The target is the N-terminal domain of an ATP synthase F1 delta/epsilon subunit from the Microgenomates group. The site combines strand residues V9, V42, I68, H70 and Y79, a loop from S10 to K12, and the C-terminal stretch from T80 to K89.

Target sequence: MDTLQVRIVSPKGEVFKGEATAVSSRNSVGNFDILPQHANFVTLVRSEKIVVRLISGKAVEFKYDLAIVHAGLGKVDIYTDVPEEMTAK

Starting binder, a nanobody (VHH): QVQLVESGGGLVQAGGSLRLSCAASGYTSSIWMVGWFRQAPGKEREGVAAMIIPGDVTLYADSVKGRFTISRDKGKNTVYLQMDSLKPEDTATYYCAARLSGYKTSKFNQWGQGTQVTVSS

The two are predicted to dock like this:
């Protein structure tokens, strides 16, 4: 079973690290799912739940005012505490 | 603390190129994110490009994608904005800004004083 390595990082350090089967959220375009074998992908997520589905089948939820989600190479890195001056692009 | 100094602005004809530099000094290991912003007279300041320093993750405004490139030189504590295929609407004062680690608020904590870019037709 292909998996994702998920990391959530704040300016103070790593908030979460785990192995997952999917990461789901919503950006300015709409809902998205990140699965293993995904293409490179960078997006902003504003005030929307970020759902990490663990390999156990359990889902863990995170929510931030503004976060950057970077997917690639079997990894999903999520950077929190993005300044408000960064508008959706 | 951290100080940011922009350089490289000037007057250029449409279709031309400029490279802006943002030199950081002081406690530069605290820099978590660098952004480039611009403001034209009578307009709101807007984000142009940004880099998350861990991992060198880059982001661009739709209006500059494919024309502008953010990069950095780790050895010189300098972030660059390469601006190609410049248009008159790119005319603005350009600012670099840094989000520093250790601050609780999610804001750019340091700003440069700006450098003027003028694109003539």
């Amino acid at each position: 079973m292909d998996t994702l390595q998920v990391r959530i990082v704040s300016p103070k350090g790593e908030v979460f690290k785990g192995e997952a089967t999917a990461v789901s959220s919503r950006n300015s375009v709409g809902n998205f799912d990140i699965l293993p074998q995904h293409a490179n992908f960078v997006t902003l997520v504003r005030s929307e739940k970020i759902v990490v589905r663990l390999i156990s089948g359990k889902a863990v939820e995170f929510k931030y005012d503004l976060a950057i989600v970077h997917a690639g190479l079997g990894k999903v890195d999520i950077y929190t505490d993005v300044p408000e001056e960064m508008t959706a692009k | 603390q951290v100080q940011l100094v922009e350089s490289g602005g000037g007057l250029v004809q449409a279709g031309g190129s400029l490279r802006l530099s943002c030199a950081a000094s002081g406690y530069t290991s605290s820099i978590w994110m660098v952004g480039w912003f611009r403001q034209a007279p009578g307009k709101e300041r807007e984000g142009v490009a940004a880099m998350i320093i861990p991992g060198d993750v880059t982001l661009y405004a739709d209006s500059v994608k494919g024309r502008f490139t953010i990069s950095r030189d780790k050895g010189k504590n300098t972030v660059y904005l390469q601006m190609d295929s410049l248009k008159p609407e790119d005319t603005a004062t350009y600012y670099c800004a840094a989000r520093l680690s250790g601050y609780k608020t999610s804001k750019f904590n340091q700003w440069g004083q700006g450098t003027q870019v003028t694109v003539s037709s």

Numbering is sequential along each chain and follows no antibody scheme. All structures and binding outcomes here are computed, not measured. Each design makes substitutions in the baseline, the best binder so far, and is compared with it.

## Design 1: L59->S/S101->A

The binder's L59, in CDR2, rests against target V42 and I68, while S101, in CDR3, meets P11. The predicted result is much worse binding, and the baseline stays. No reliable complex emerges. Losing leucine's hydrophobic contact is a plausible cause, but the paired substitutions cannot be separated.

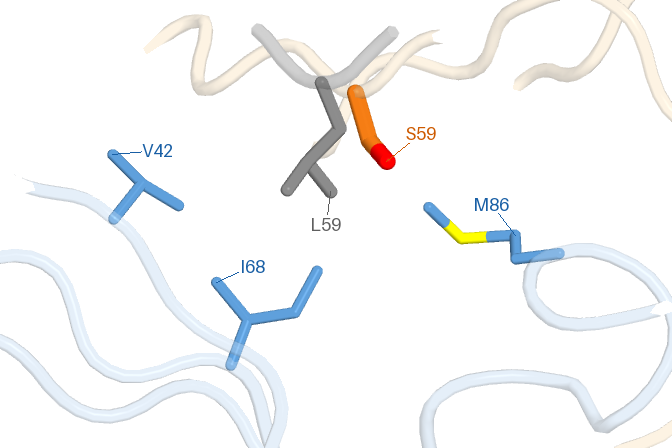
L59->S beside target V42, I68 and M86, with the old side chain gray, the new one orange and target residues blue. In every panel, a dashed line is a polar contact in that particular model; the discussion ignores those that don't recur across predictions.

## Design 2: N109->D

N109, in CDR3, has no persistent contact with the target. The substitution is a probable impairment and is dropped. Aspartate makes no lasting contact either. Elsewhere, binder F37 gains target M86 and G102 forms a backbone hydrogen bond with P11, while S106 leaves D81. These shifts do not clearly explain the decline.

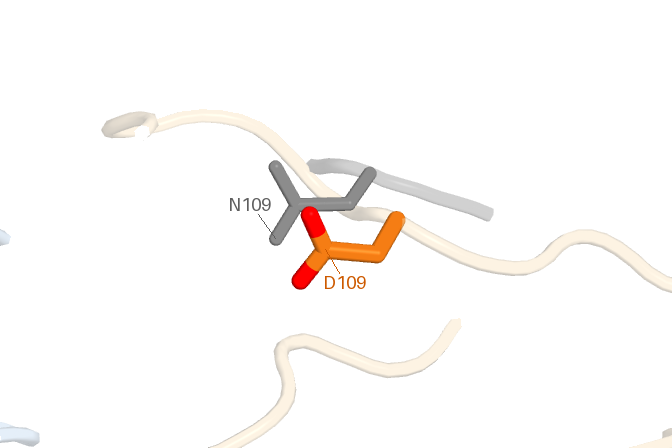
N109->D, with no target residue near enough to draw.

## Design 3: W32->Y/N109->D

W32, in CDR1, lies against target S10, P11 and Y79, and N109 again has no steady partner. Predicted affinity increases, and both substitutions enter the baseline.

Y32 keeps those contacts, adds T80, and hydrogen-bonds to the backbone of V9 and T80. Binder R99 gains a hydrogen bond to the D81 backbone, while L59 loses V42. Since N109->D alone is unfavorable, tyrosine probably supplies the gain: its ring preserves the packing, and its hydroxyl can satisfy backbone polar groups.

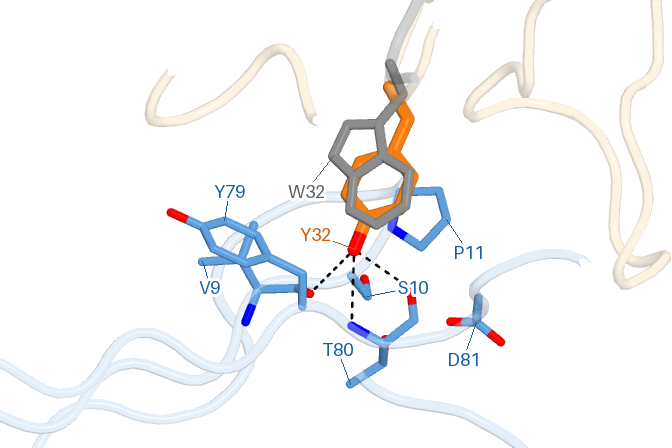
W32->Y among target V9, S10, P11, Y79, T80 and D81.

## Design 4: V57->P/R99->L

V57, in CDR2, touches target V42, H70 and Y79. R99, in CDR3, lies against P83 and bonds to the D81 backbone. This variant is predicted to be a far weaker binder and is set aside. P57 retains only Y79, while L99 touches P11 and P83 without the hydrogen bond. Poorer coverage of the target's strands may contribute, though neither substitution is isolated.

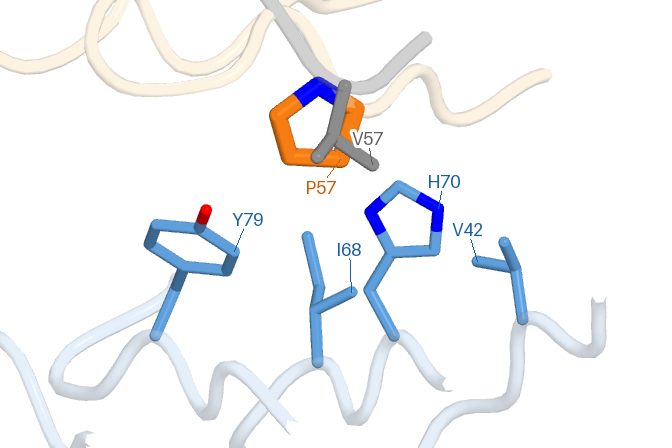
V57->P facing target V42, I68, H70 and Y79.

## Design 5: K107->R

K107, in CDR3, only grazes target P83 and E85. The substitution is expected to leave binding about the same, so lysine stays. Arginine settles against E85, but exchanging one flexible cation for another apparently adds little.

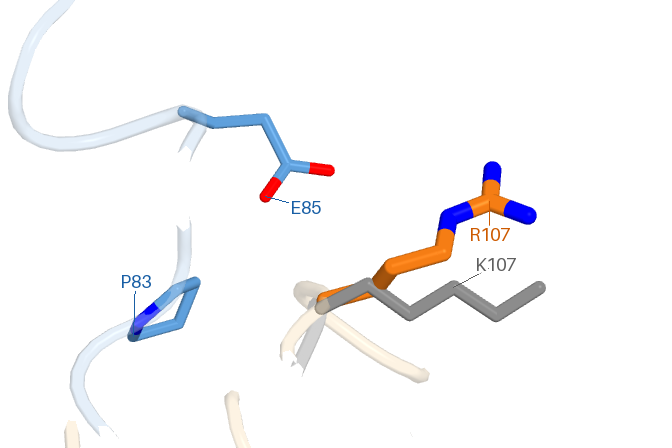
K107->R near target P83 and E85.

## Design 6: Y32->F/A50->Y

Y32 hydrogen-bonds to the backbone of target V9 and T80 amid its ring contacts, and A50, in CDR2, touches M86. All told, the variant is modelled to bind much more weakly and is not kept.

F32 still meets S10, P11 and Y79 but loses the hydrogen bonds and the T80 contact. Y50 touches M86 and bonds to the T87 backbone, while binder F108 loses M86. The missing hydroxyl, crowding around M86, or both could be responsible.

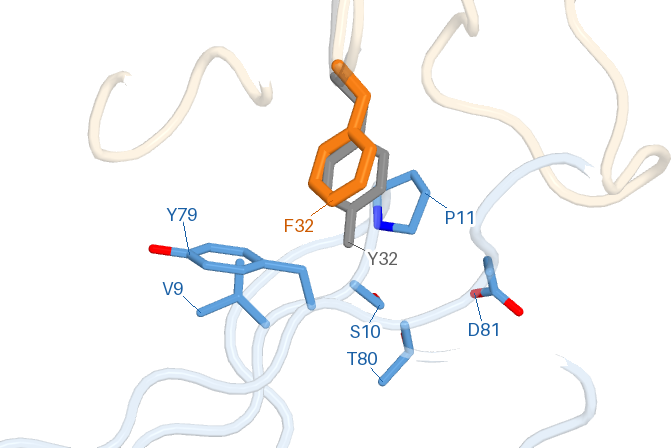
Y32->F among target V9, S10, P11, Y79, T80 and D81.

## Design 7: I52->V

I52, in CDR2, contacts target I68 and Y79. In a word, the prediction is better, and V52 joins the baseline. Valine keeps Y79 and gives up I68, so the contacts alone do not explain the gain. A shorter hydrophobic side chain may simply fit more comfortably.

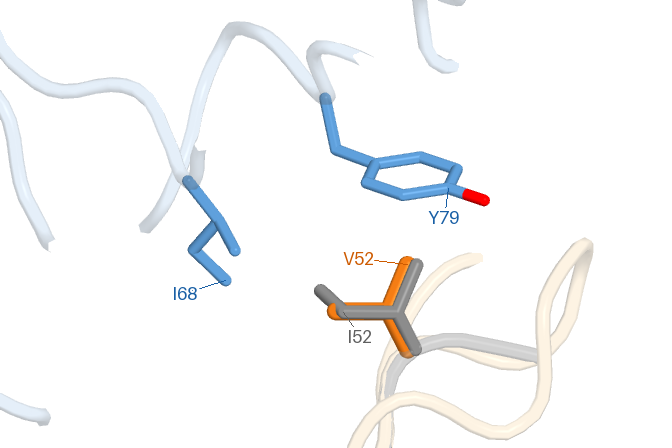
I52->V beside target I68 and Y79.

## Design 8: L100->S/F108->V

Both positions lie in CDR3, where L100 has no regular target partner and F108 covers P83, E85 and M86. The pair is a probable improvement and is carried forward.

S100 remains free of steady contact, and V108 keeps E85 and M86. Binder P54 now reaches target V9, L59 reaches T87, and R99 reaches P11. Reduced bulk may let the loops settle differently, but neither substitution can take the credit alone.

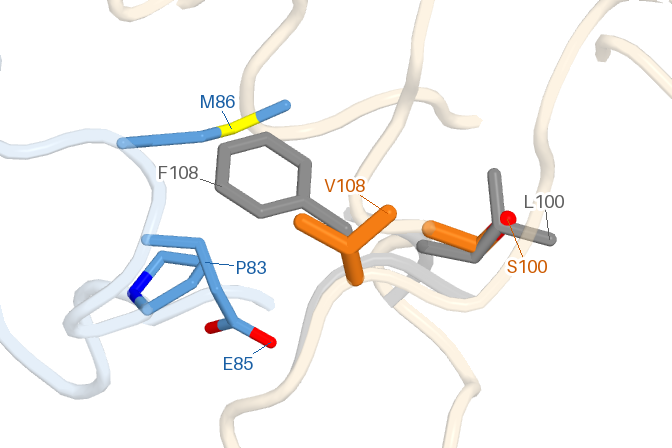
F108->V and L100->S, with target P83, E85 and M86.

## Design 9: A50->S

A50 sits against target M86. Computed affinity is essentially maintained, and alanine stays. Serine preserves the contact and adds a hydrogen bond to the M86 backbone, which may only repay the cost of taking its hydroxyl out of water.

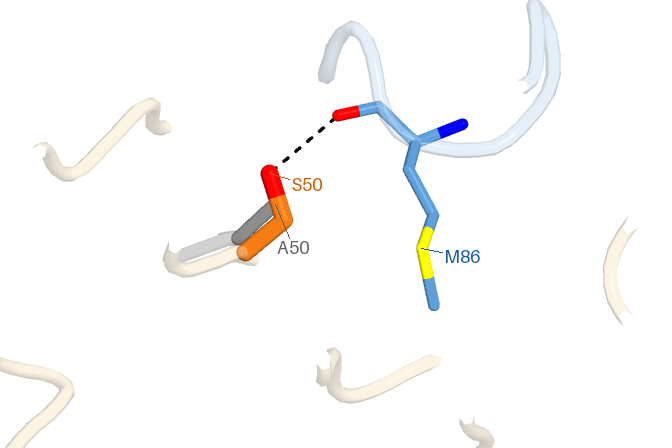
A50->S next to target M86.

## Design 10: R99->Y

R99 touches target P11 and P83 and bonds to the D81 backbone. The variant is predicted to bind much like the baseline, which is retained. Y99 keeps only P83. Binder S101 also loses its hydrogen bond to the P11 backbone, and S106 lets go of D81. These polar links therefore seem dispensable, at least with an aromatic ring against P83.

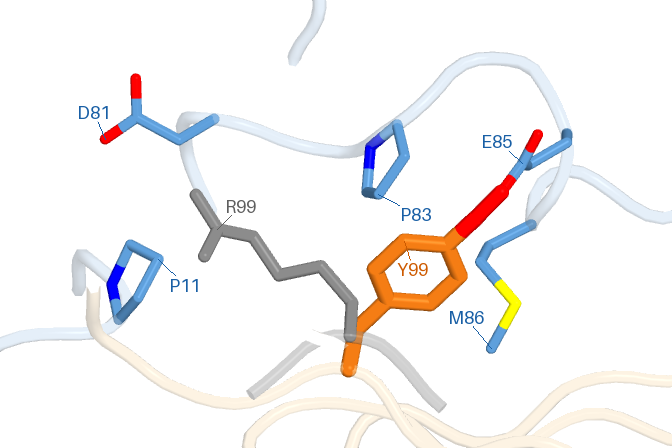
R99->Y with target P11, D81, P83, E85 and M86.

## Design 11: A98->L/R99->I

A98, in CDR3, brushes target M86, and R99 engages P11, D81 and P83. Together the substitutions are expected to make binding far worse, and they are discarded. The variant has no dependable placement on the target. Since position 99 tolerates tyrosine, crowding by L98 is a reasonable suspect, although branched isoleucine may also fit badly.

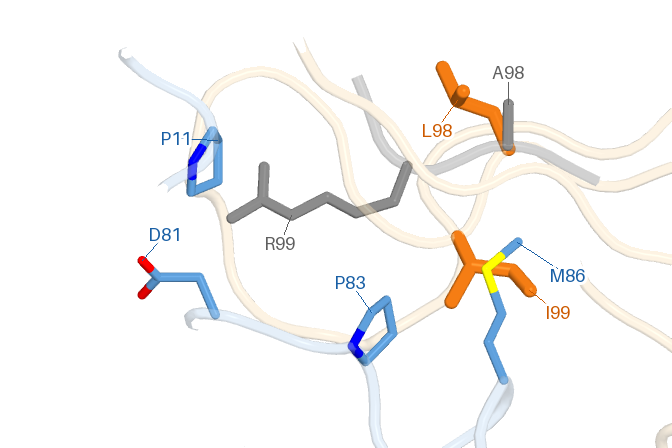
R99->I and A98->L laid onto the earlier design's pose, near target P11, D81, P83 and M86.

## Design 12: A50->V

The methyl group of A50 contacts target M86. Overall, the variant is predicted to bind more weakly, so the baseline stands. Valine still touches M86, but binder P54 loses V9 and L59 trades T87 for V42. Branching close to the backbone may nudge CDR2 out of position, which unbranched serine avoids.

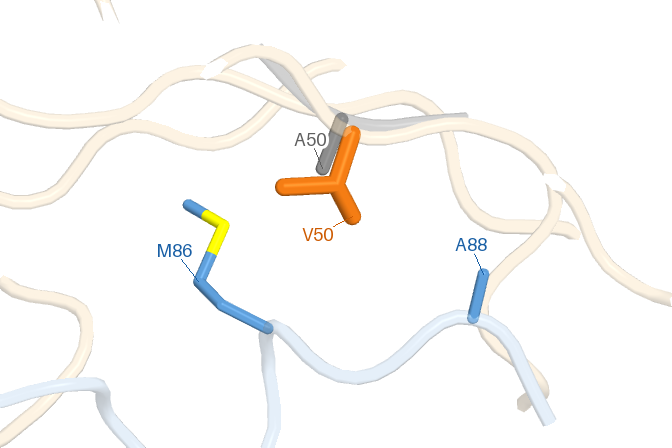
A50->V beside target M86 and A88.

## Design 13: R99->Q/G102->L

R99 contacts target P11, D81 and P83, whereas G102, in CDR3, has no lasting partner. The forecast is neutral, and neither substitution is adopted. Q99 keeps P83 and the D81 backbone bond, and L102 finds no steady contact. Binder M33 gains I68, while S101 and S106 lose their hydrogen bonds. A positive charge at 99 again appears unnecessary.

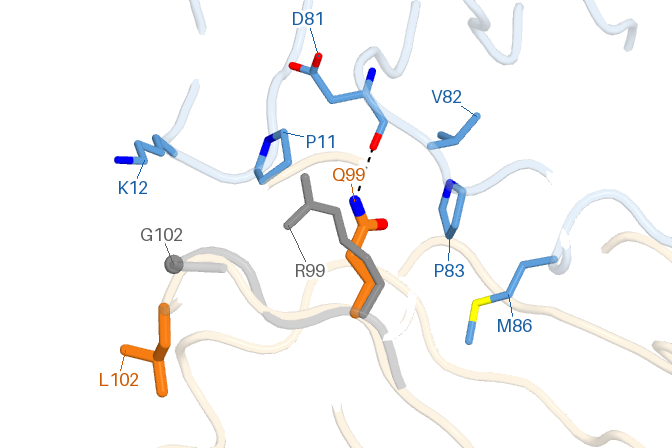
R99->Q and G102->L with target P11, K12, D81, V82, P83 and M86.

## Design 14: A50->P/G102->S

A50 touches target M86, and G102 makes no consistent contact. The pair is a probable wash and is left behind. P50 spans M86, T87 and A88, while S102 skims K12. Binder L59 exchanges I68 and T87 for L44, and W111 replaces F37 against E85. The compact proline ring seems to be accommodated, with gains and losses perhaps cancelling.

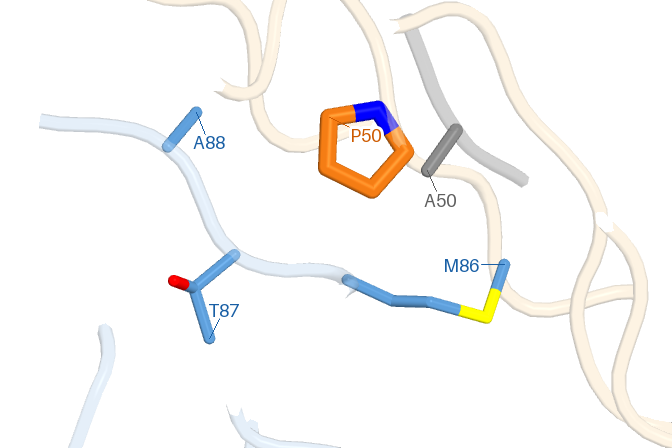
A50->P along target M86, T87 and A88.

## Design 15: G35->N/S106->Q

G35, in CDR1, lies just within reach of target M86, and S106, in CDR3, touches and hydrogen-bonds to D81. Predicted affinity decreases sharply, and the baseline is unchanged.

N35 contacts M86 and bonds to its backbone, while Q106 leaves D81 and only grazes P83 and E85. Binder A50 loses M86, Y32 loses T80, and P54 loses V9. Earlier designs shed the S106 bond without penalty, so intrusion by N35 is a plausible cause, though it is not tested alone.

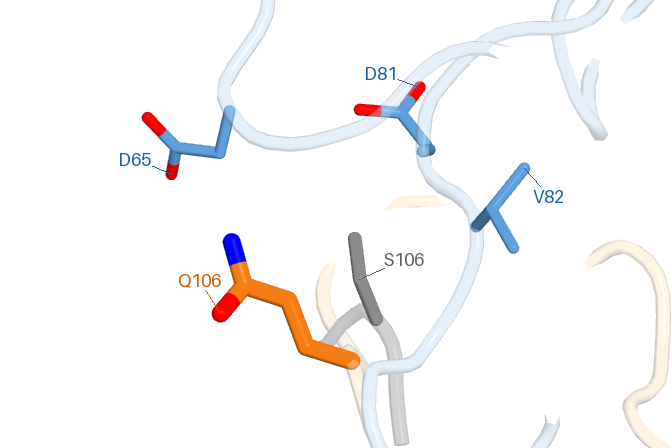
S106->Q with target D65, D81 and V82.

## Design 16: A50->R/A97->L

A50 rests on target M86, which A97, in CDR3, only brushes. This variant is predicted to be a much weaker binder and is rejected. No credible bound arrangement is found. Both substitutions add bulk near M86 and may deny it room, and arginine also brings a charge toward a hydrophobic side chain.

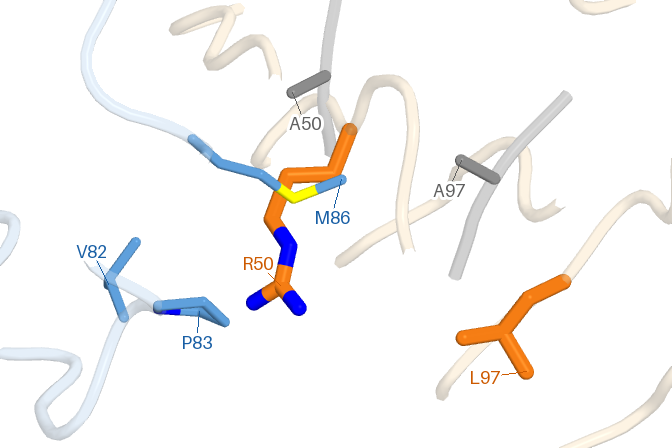
A50->R and A97->L near target V82, P83 and M86.

## The final baseline

Design 8 is the best overall, carrying W32->Y/I52->V/L100->S/F108->V/N109->D. It is predicted to bind far better than the starting nanobody, with a confidently modelled interface.

Final sequence: QVQLVESGGGLVQAGGSLRLSCAASGYTSSIYMVGWFRQAPGKEREGVAAMVIPGDVTLYADSVKGRFTISRDKGKNTVYLQMDSLKPEDTATYYCAARSSGYKTSKVDQWGQGTQVTVSS

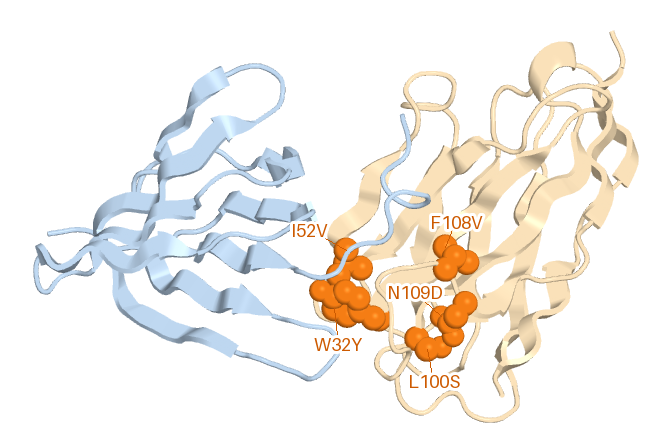
The whole final complex, with the target pale blue, the binder pale orange and side chains that differ from the start as orange spheres.

## What the target wants

The predictions favor tyrosine at binder position 32, with its ring against target S10 and P11 and its hydroxyl within reach of the V9 and T80 backbone. Across the target's strands, they favor modest hydrophobic side chains: V52 on Y79, V57 on V42, H70 and Y79, and L59 on I68. The evidence for 57 and 59 comes only from paired substitutions.

Target M86 appears to need a hydrophobic seat with room left in it, formed by binder M33, F37, A50 and V108. Position 50 accepts alanine, serine or, in one pairing, proline. Position 99, against P83, is more permissive, taking arginine, tyrosine or, in one pairing, glutamine.

The predictions argue against valine at 50 and against N109->D on its own. Designs that pair another substitution with a large residue at 50, or with added bulk at 35, 97 or 98, all fare much worse, which suggests leaving space around M86. A new hydrogen bond alone is no assurance of stronger predicted binding.